# A nanobody against ribonuclease E inhibitor RraB

Target, RraB from Alphaproteobacteria: MSLYDENEEVLRRMAAAGDDLGRPRPMDFSHLFPTREGAIAFARRVDAEGFTPVVRPYDKPGLPFDVTVTTAPMLPTCANVTATEQRLATLAAEQGGRPDGWGCFEA

Starting nanobody, numbered sequentially along the chain: QVQLQESGGGLVQAGGSLRLSCAASAAISSFRTMGWYRQAPGKERAAAAAASVAGTTYAADSVKGRFTISRDNAKNTVYLQMNSLKPEDTAVYYCAATRDWGGPFDYWGQGTQVTVSS

Modelled complex:
């Protein structure tokens, strides 16, 4: 199942639970890193692109740093979510990081 | 095992304020989402307010502008400031937390009663 297909299913479930996906909202994307330096470098990079990063310790051997990135309000279409997730994953990979899911609240 | 302990509930007159606290036995930065649910008599438990680890927040329409959620990582505590209270806010309020995006909340407190008299 592709990343697009996985995100489509999540969004379908959100809509079925009553979320109006036509309303923009901030979205949070998480990434895990093996080093603090890599996490900080990724955070600075995405901050320069207009995202809001938060770096925190994470309780996972080998990947003890989390950077959760908040977007400006965006429409949660499957295309937008998947493109954002892939862009951030590419940037994270340059610093040894890996994506670890996304979330948002109802608008 | 993570433990969540609510405090600050009680009896208050309509128009009054209360601040609920939820103390966690683990660092609250280890949770992706923490929030407050409430269950009024005869009703299903529903989300009142929530905050993500990144600082995004949610409030149900019925409490927007009146309830404010905040986090104090140094004290491992999440707060719910409840202003302009109404009798319909009468409920048991539960603190809840999860480590994952999109999943059900994994950890729940035992609840604290808030009663708003008319």
């Amino acid at each position: 199942m592709s990343l697009y297909d996985e995100n489509e299913e999540v969004l379908r479930r959100m809509a079925a639970a009553g979320d109006d996906l036509g309303r923009p909202r901030p979205m949070d994307f998480s990434h895990l890193f093996p080093t603090r330096e890599g996490a900080i470098a990724f955070a600075r990079r995405v901050d320069a692109e207009g995202f809001t990063p938060v770096v925190r310790p994470y309780d996972k051997p080998g990947l003890p740093f989390d950077v959760t990135v908040t977007t400006a309000p965006m429409l949660p279409t499957c295309a937008n979510v998947t493109a954002t997730e892939q862009r951030l994953a590419t940037l994270a990979a340059e610093q040894g990081g890996r994506p670890d899911g996304w979330g948002c609240f109802e608008a | 095992q993570v433990q969540l302990q609510e405090s600050g509930g009680g009896l208050v007159q309509a128009g009054g304020s209360l601040r609920l606290s939820c103390a966690a036995s683990a660092a609250i930065s280890s949770f992706r989402t923490m929030g407050w649910y409430r269950q009024a008599p005869g009703k299903e438990r529903a989300a009142a307010a929530a905050a993500s680890v990144a600082g995004t927040t949610y409030a149900a329409d019925s409490v927007k502008g009146r309830f404010t959620i905040s986090r104090d990582n140094a004290k491992n505590t999440v707060y719910l400031q409840m202003n302009s209270l109404k009798p319909e806010d009468t409920a048991v309020y539960y603190c809840a937390a999860t480590r994952d995006w999109g999943g059900p909340f994994d950890y729940w407190g035992q609840g604290t009663q808030v009663t708003v008299s008319s």

All structures and effects on binding here are computed, and none has been tested experimentally.

## 1. Ala54Leu and Tyr58Leu

For Ala54Leu with Tyr58Leu, predicted binding to the target is much lower. In the starting nanobody's CDR2, Ala54 sits against target Thr68, and Tyr58 lies along target Phe105 and Glu106. The candidate cannot be placed reliably on the target. Leucine may crowd the spot that alanine fills, but the two changes cannot be separated, and the starting design remains the running best.

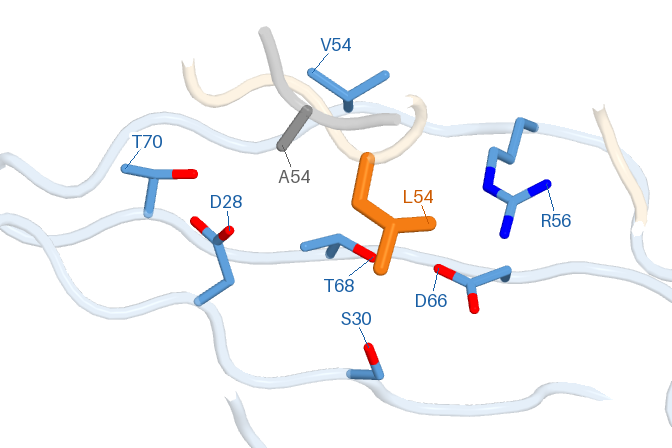
Ala54Leu near target Val54, Thr68 and Thr70, with the old side chain gray, the new one orange and target residues blue. Only one of the repeated predictions is pictured each time, with dashes for its possible hydrogen bonds; the text goes by what most predictions agree on, which may be fewer bonds.

## 2. Gly102Asn

The predicted effect of Gly102Asn on binding is favorable. Gly102, in CDR3, has no lasting contact with the target, whereas asparagine hydrogen bonds to the backbone of target Trp102. An amide suits an accessible backbone group, and this new bond probably explains the gain. The change is carried forward.

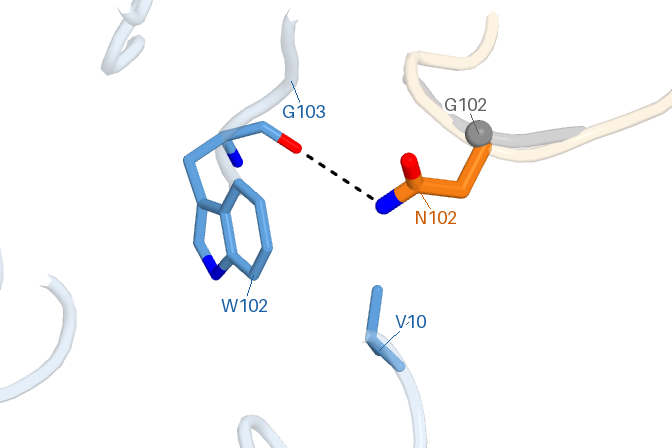
Gly102Asn with target Val10, Trp102 and Gly103.

## 3. Arg32Ile

The modeled effect of Arg32Ile on binding is strongly negative. Arg32, in CDR1, forms salt bridges with target Asp66 and Asp100 and hydrogen bonds to target Ser30, despite lying near the like charge of target Arg56. Isoleucine can make none of these bonds, and no convincing complex emerges. The aspartates seem to need a positive partner, so arginine stays.

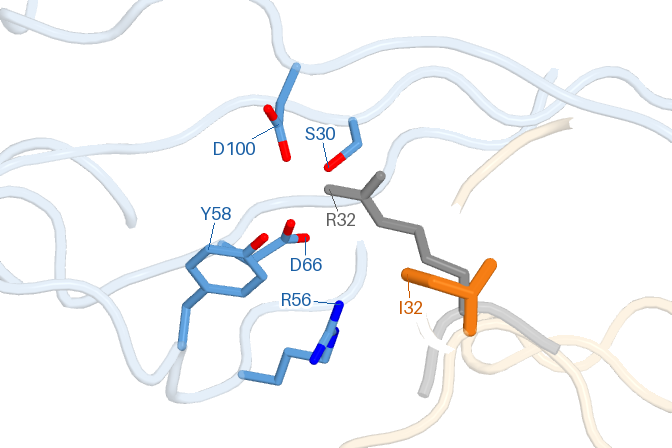
Arg32Ile among target Ser30, Arg56, Asp66 and Asp100.

## 4. Ser52Asp

The Ser52Asp variant is expected to lose much of its affinity for the target. Ser52, in CDR2, hydrogen bonds to target Asp28 and rests against target Phe105. With aspartate, the binding mode becomes uncertain. A larger, negative side chain facing another carboxylate is the likely trouble, and the change is dropped.

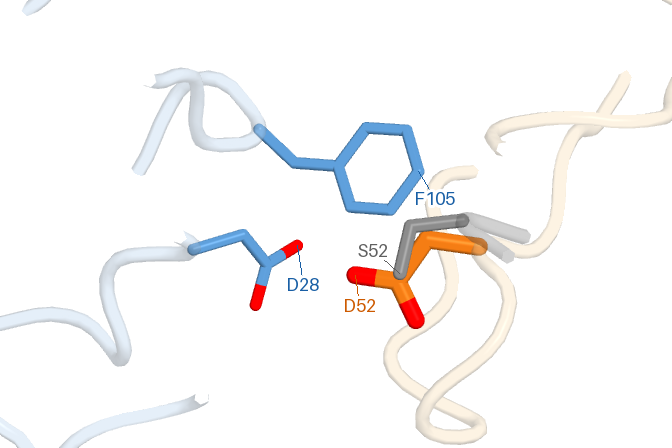
Ser52Asp beside target Asp28 and Phe105.

## 5. Ser52Arg and Trp101Thr

For Ser52Arg with Trp101Thr, computed binding is far lower. The candidate gives up both the serine that bonds to target Asp28 and the CDR3 tryptophan, which covers target Asp28, Thr68 and Gly101 through Gly103 while hydrogen bonding to target Ser30. It finds no dependable position on the target. Arginine could be too bulky, threonine too small, or both, and neither is kept.

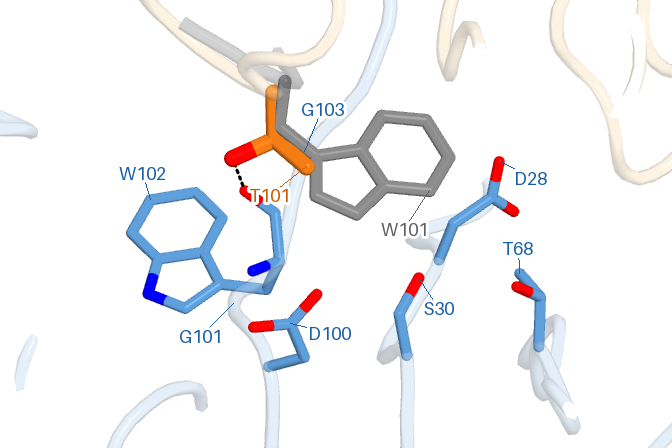
Trp101Thr with target Asp28, Ser30, Thr68 and Gly101 through Gly103.

## 6. Ser30Asn

Ser30Asn has a favorable effect on predicted binding. The binder's Ser30, in CDR1, only grazes target Arg56. Asparagine reaches target Asp59, resting against it and hydrogen bonding to its backbone. Binder Arg99 also gains a salt bridge to that aspartate, while Trp101 loses touch with target Thr68. The longer polar side chain appears to anchor CDR1 to this target loop, and it joins the running best.

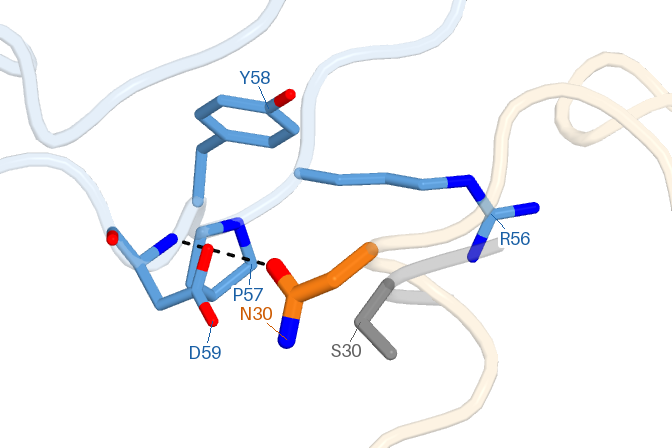
Ser30Asn beside target Arg56 through Asp59.

## 7. Arg99Met

The computed effect of Arg99Met on binding is neutral. This CDR3 change removes the salt bridge to target Asp59, and methionine finds no regular partner. Binder Trp101 picks up contact with target Ser30 and Thr68, while binder Arg71 comes near the like charge of target Arg56. Either the bridge is worth little or these shifts offset its loss. The running best keeps Arg99.

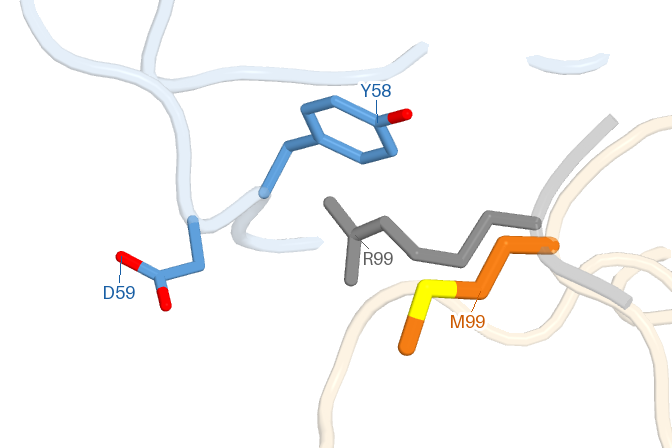
Arg99Met near target Tyr58 and Asp59.

## 8. Arg32Phe

The Arg32Phe variant is predicted to lose a great deal of affinity. Phenylalanine touches target Ser30, but arginine's hydrogen bond to it, contact with target Tyr58 and salt bridges to target Asp66 and Asp100 all disappear. Binder Trp101 also shifts, losing its own bond to target Ser30. As with isoleucine, a nonpolar group seems a poor answer to this acidic patch, and the change is discarded.

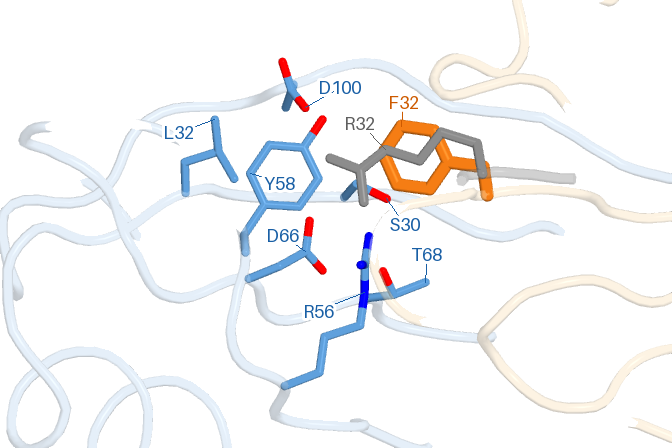
Arg32Phe among target Ser30, Tyr58, Asp66 and Asp100.

## 9. Arg32Lys and Thr33Val

For Arg32Lys with Thr33Val, modeled binding is higher. Lysine keeps the salt bridge to target Asp100 and touches target Ser30, although the bridge to target Asp66 goes. Next door in CDR1, valine meets target Phe105 as threonine does, with a methyl replacing the hydroxyl. Binder Arg99 also gains a hydrogen bond to target Tyr58. Retaining the charge while offering the ring a more hydrophobic neighbor is a plausible explanation, though neither change can be credited alone. Both are carried forward.

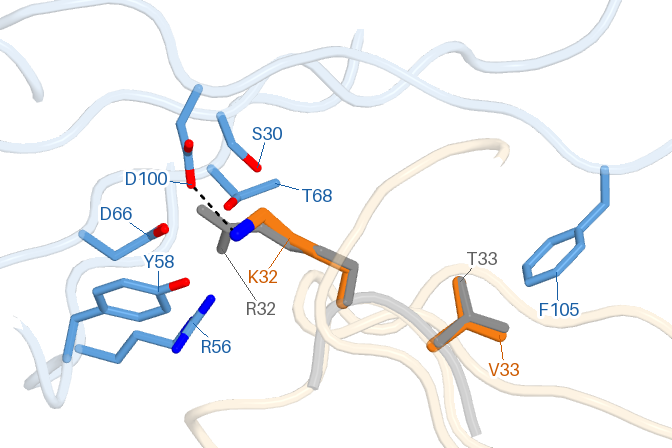
Arg32Lys and Thr33Val with target Ser30, Asp66, Asp100 and Phe105.

## 10. Tyr58Gly

The effect of Tyr58Gly on binding is predicted to be neutral. The binder's tyrosine lies against target Phe105 and Glu106 and hydrogen bonds to the latter, whereas glycine just brushes Phe105. Perhaps in compensation, binder Lys32 bridges to target Asp66 and binder Lys64 bonds to the backbone of target Ala107. The ring looks dispensable, which points suspicion at Ala54Leu in the first candidate without proving it. The running best is unchanged.

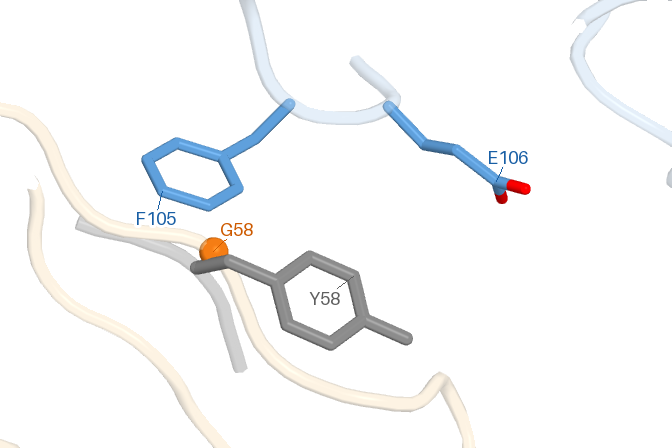
Tyr58Gly beside target Phe105 and Glu106.

## 11. Val53Tyr

The modeled effect of Val53Tyr on binding is positive. Valine at this CDR2 position touches target Thr68, while tyrosine lies against target Val54 and Arg56. Binder Ile28 also settles onto target Pro57, Tyr58 and Asp59. Some contacts go, including the hydrogen bonds from binder Tyr58 and Arg99 and the contact of Ser52 with target Phe105. The broad ring and the closer CDR1 fit probably outweigh them, and this candidate becomes the running best.

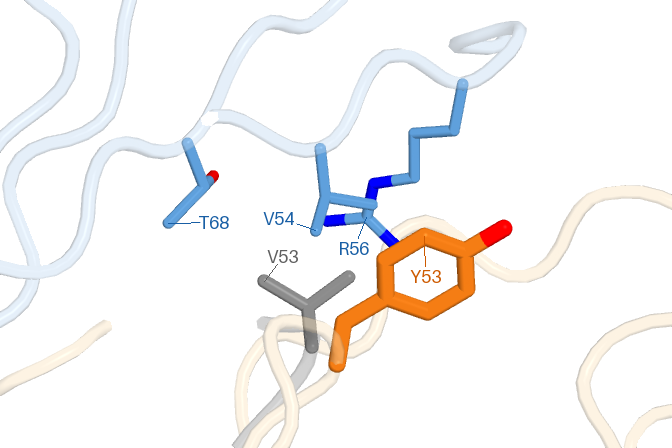
Val53Tyr with target Val54, Arg56 and Thr68.

## 12. Thr56Ile

The Thr56Ile variant is expected to lose affinity. Thr56, in CDR2, touches target Asp28 and Phe105 and hydrogen bonds to the aspartate. Isoleucine extends the contact to target Pro26 and Thr70 but cannot make that bond. The extra surface apparently does not pay for placing a bulkier, nonpolar group against a carboxylate, so threonine stays.

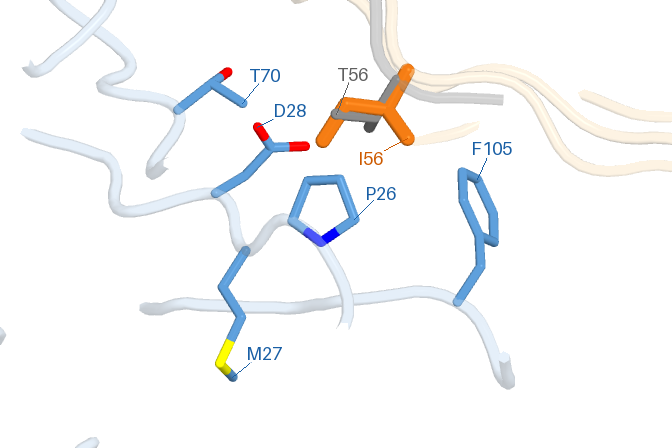
Thr56Ile among target Pro26, Asp28, Thr70 and Phe105.

## 13. Val33Met and Thr56Gln

For Val33Met with Thr56Gln, predicted binding is much lower. Methionine still meets target Phe105, and glutamine keeps the hydrogen bond to target Asp28 while reaching target Pro26 and Thr70. However, binder Ile28 lifts off target Pro57 through Asp59, and binder Tyr53 forms new bonds to target Ser30 and Arg56. The local contacts do not explain the loss. Either longer side chain might be displacing the binder, and neither is retained.

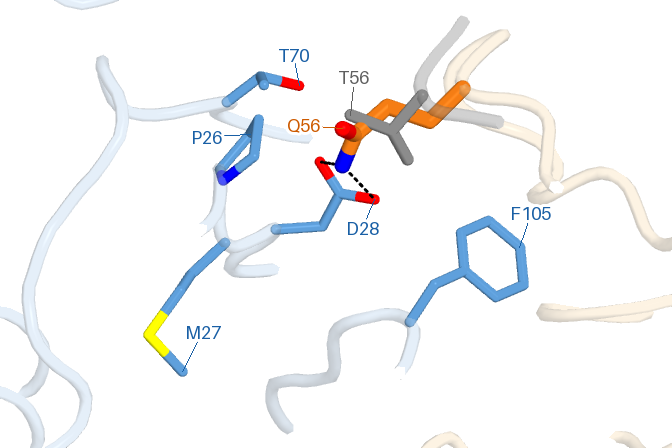
Thr56Gln among target Pro26, Asp28, Thr70 and Phe105.

## 14. Ser52Trp and Trp101Gln

The computed effect of Ser52Trp with Trp101Gln on binding is severely detrimental. In the running best, both positions meet target Asp28, and Trp101 also spans target Gly101 through Gly103. The candidate yields no trustworthy complex. It plausibly overfills the serine's site and underfills the tryptophan's, though the blame cannot be divided here. Both changes are dropped.

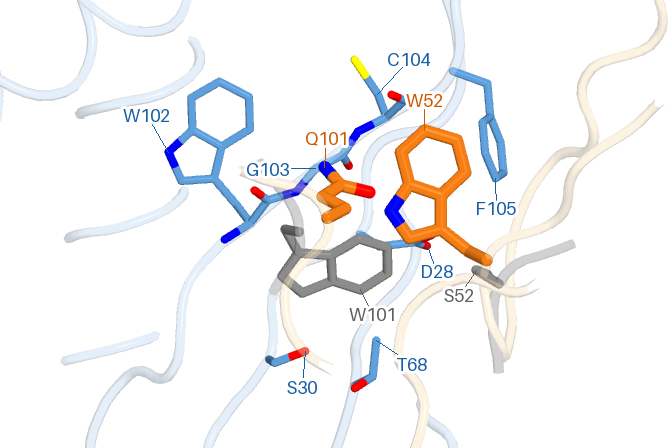
Trp101Gln and Ser52Trp laid onto the earlier design's pose, with target Asp28, Ser30, Trp102, Gly103 and Phe105.

## 15. Trp101Gln

The predicted effect of Trp101Gln alone is strongly negative. Glutamine still touches target Trp102 and Gly103 and bonds to the Gly103 backbone, but the contacts with target Asp28 and Gly101 and the hydrogen bond to target Ser30 are gone. Binder Ile28 also leaves target Pro57 and Tyr58. Glycines expose a strand's backbone to a flat ring, and a flexible amide is probably no substitute. Tryptophan stays.

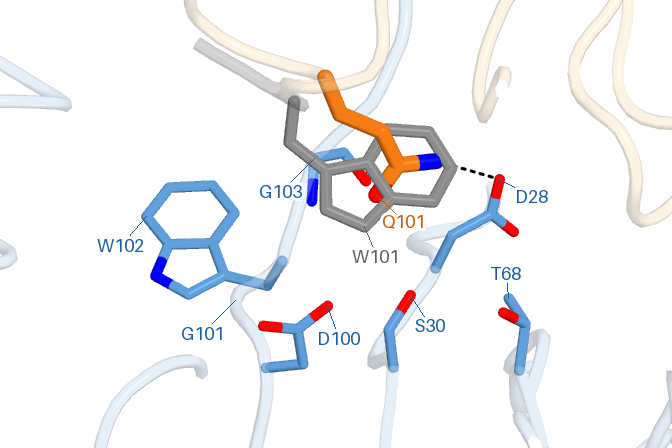
Trp101Gln with target Asp28, Ser30 and Gly101 through Gly103.

## 16. Ser52Asn

The Ser52Asn variant is predicted to lose affinity. Asparagine preserves the hydrogen bond to target Asp28 and adds contact with target Phe105. Yet binder Tyr53 gains bonds to target Ser30 and Asp66, and binder Ile28 comes away from target Pro57 through Asp59. Even this modest enlargement seems to reseat the binder, consistent with a tight site. Serine is kept.

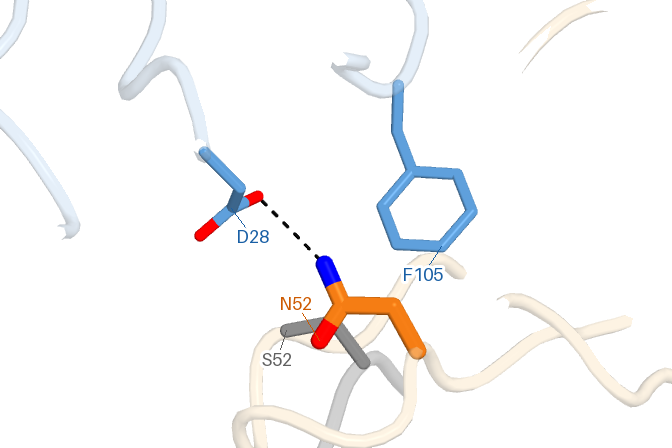
Ser52Asn beside target Asp28 and Phe105.

## 17. Tyr58Phe

For Tyr58Phe, modeled binding is steady. Phenylalanine keeps the contacts with target Phe105 and Glu106, and binder Trp101 regains target Thr68. The hydroxyl has no hydrogen bond to the target in the running best, so removing it presumably costs little. The change is not adopted.

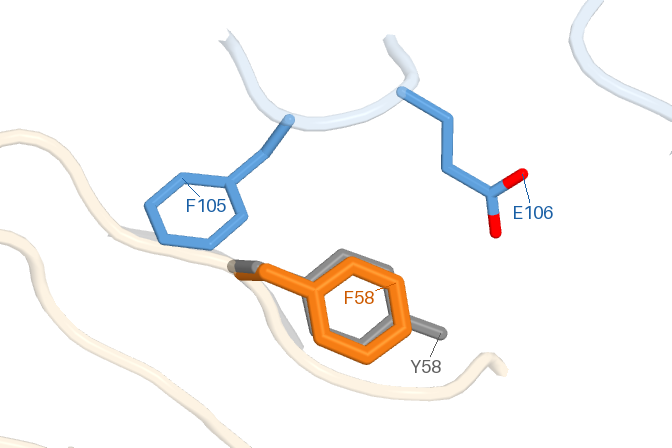
Tyr58Phe beside target Phe105 and Glu106.

## What the predictions favor

The best design overall is candidate 11, carrying Ser30Asn, Arg32Lys, Thr33Val, Val53Tyr and Gly102Asn. It is predicted to bind far better than the start, with a confidently modeled interface.

Final nanobody: QVQLQESGGGLVQAGGSLRLSCAASAAISNFKVMGWYRQAPGKERAAAAAASYAGTTYAADSVKGRFTISRDNAKNTVYLQMNSLKPEDTAVYYCAATRDWNGPFDYWGQGTQVTVSS

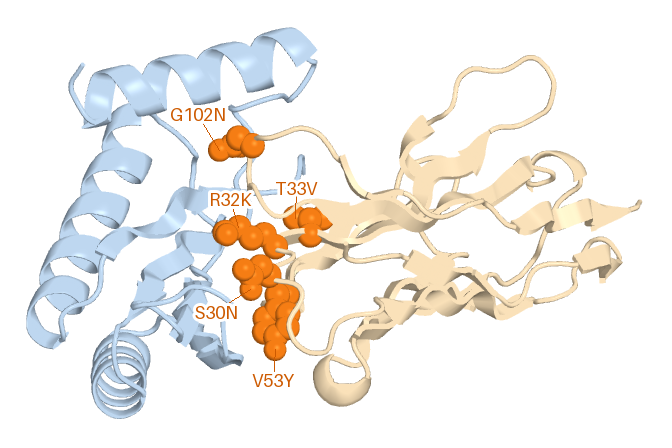
The whole final complex, with the target pale blue, the binder pale orange and side chains that differ from the start as orange spheres.

Over the target's strands, the predictions favor tryptophan at binder position 101, covering target Gly101 through Gly103, and a positive charge at 32, facing target Asp100. Target Asp28 is best met by small hydroxyl side chains, the binder's Ser52 and Thr56. Compact binder residues, Val33 and Ala50 against target Phe105 and Ala54 against target Thr68, complete this surface, although their individual roles are not isolated.

Around that core, the models reward binder asparagines at 30 and 102, which bond to the backbone of target Asp59 and Trp102, and tyrosine at 53, against target Val54 and Arg56. Binder Ile28 rests on target Pro57 through Asp59, a contact that several weaker candidates lose. Binder positions 58 and 99 appear tolerant.

The predictions argue against nonpolar residues at binder position 32, anything larger or acidic at 52, a bulky hydrophobe at 56 and a smaller side chain at 101. Extra local contacts are not enough when they come at the expense of the fit elsewhere.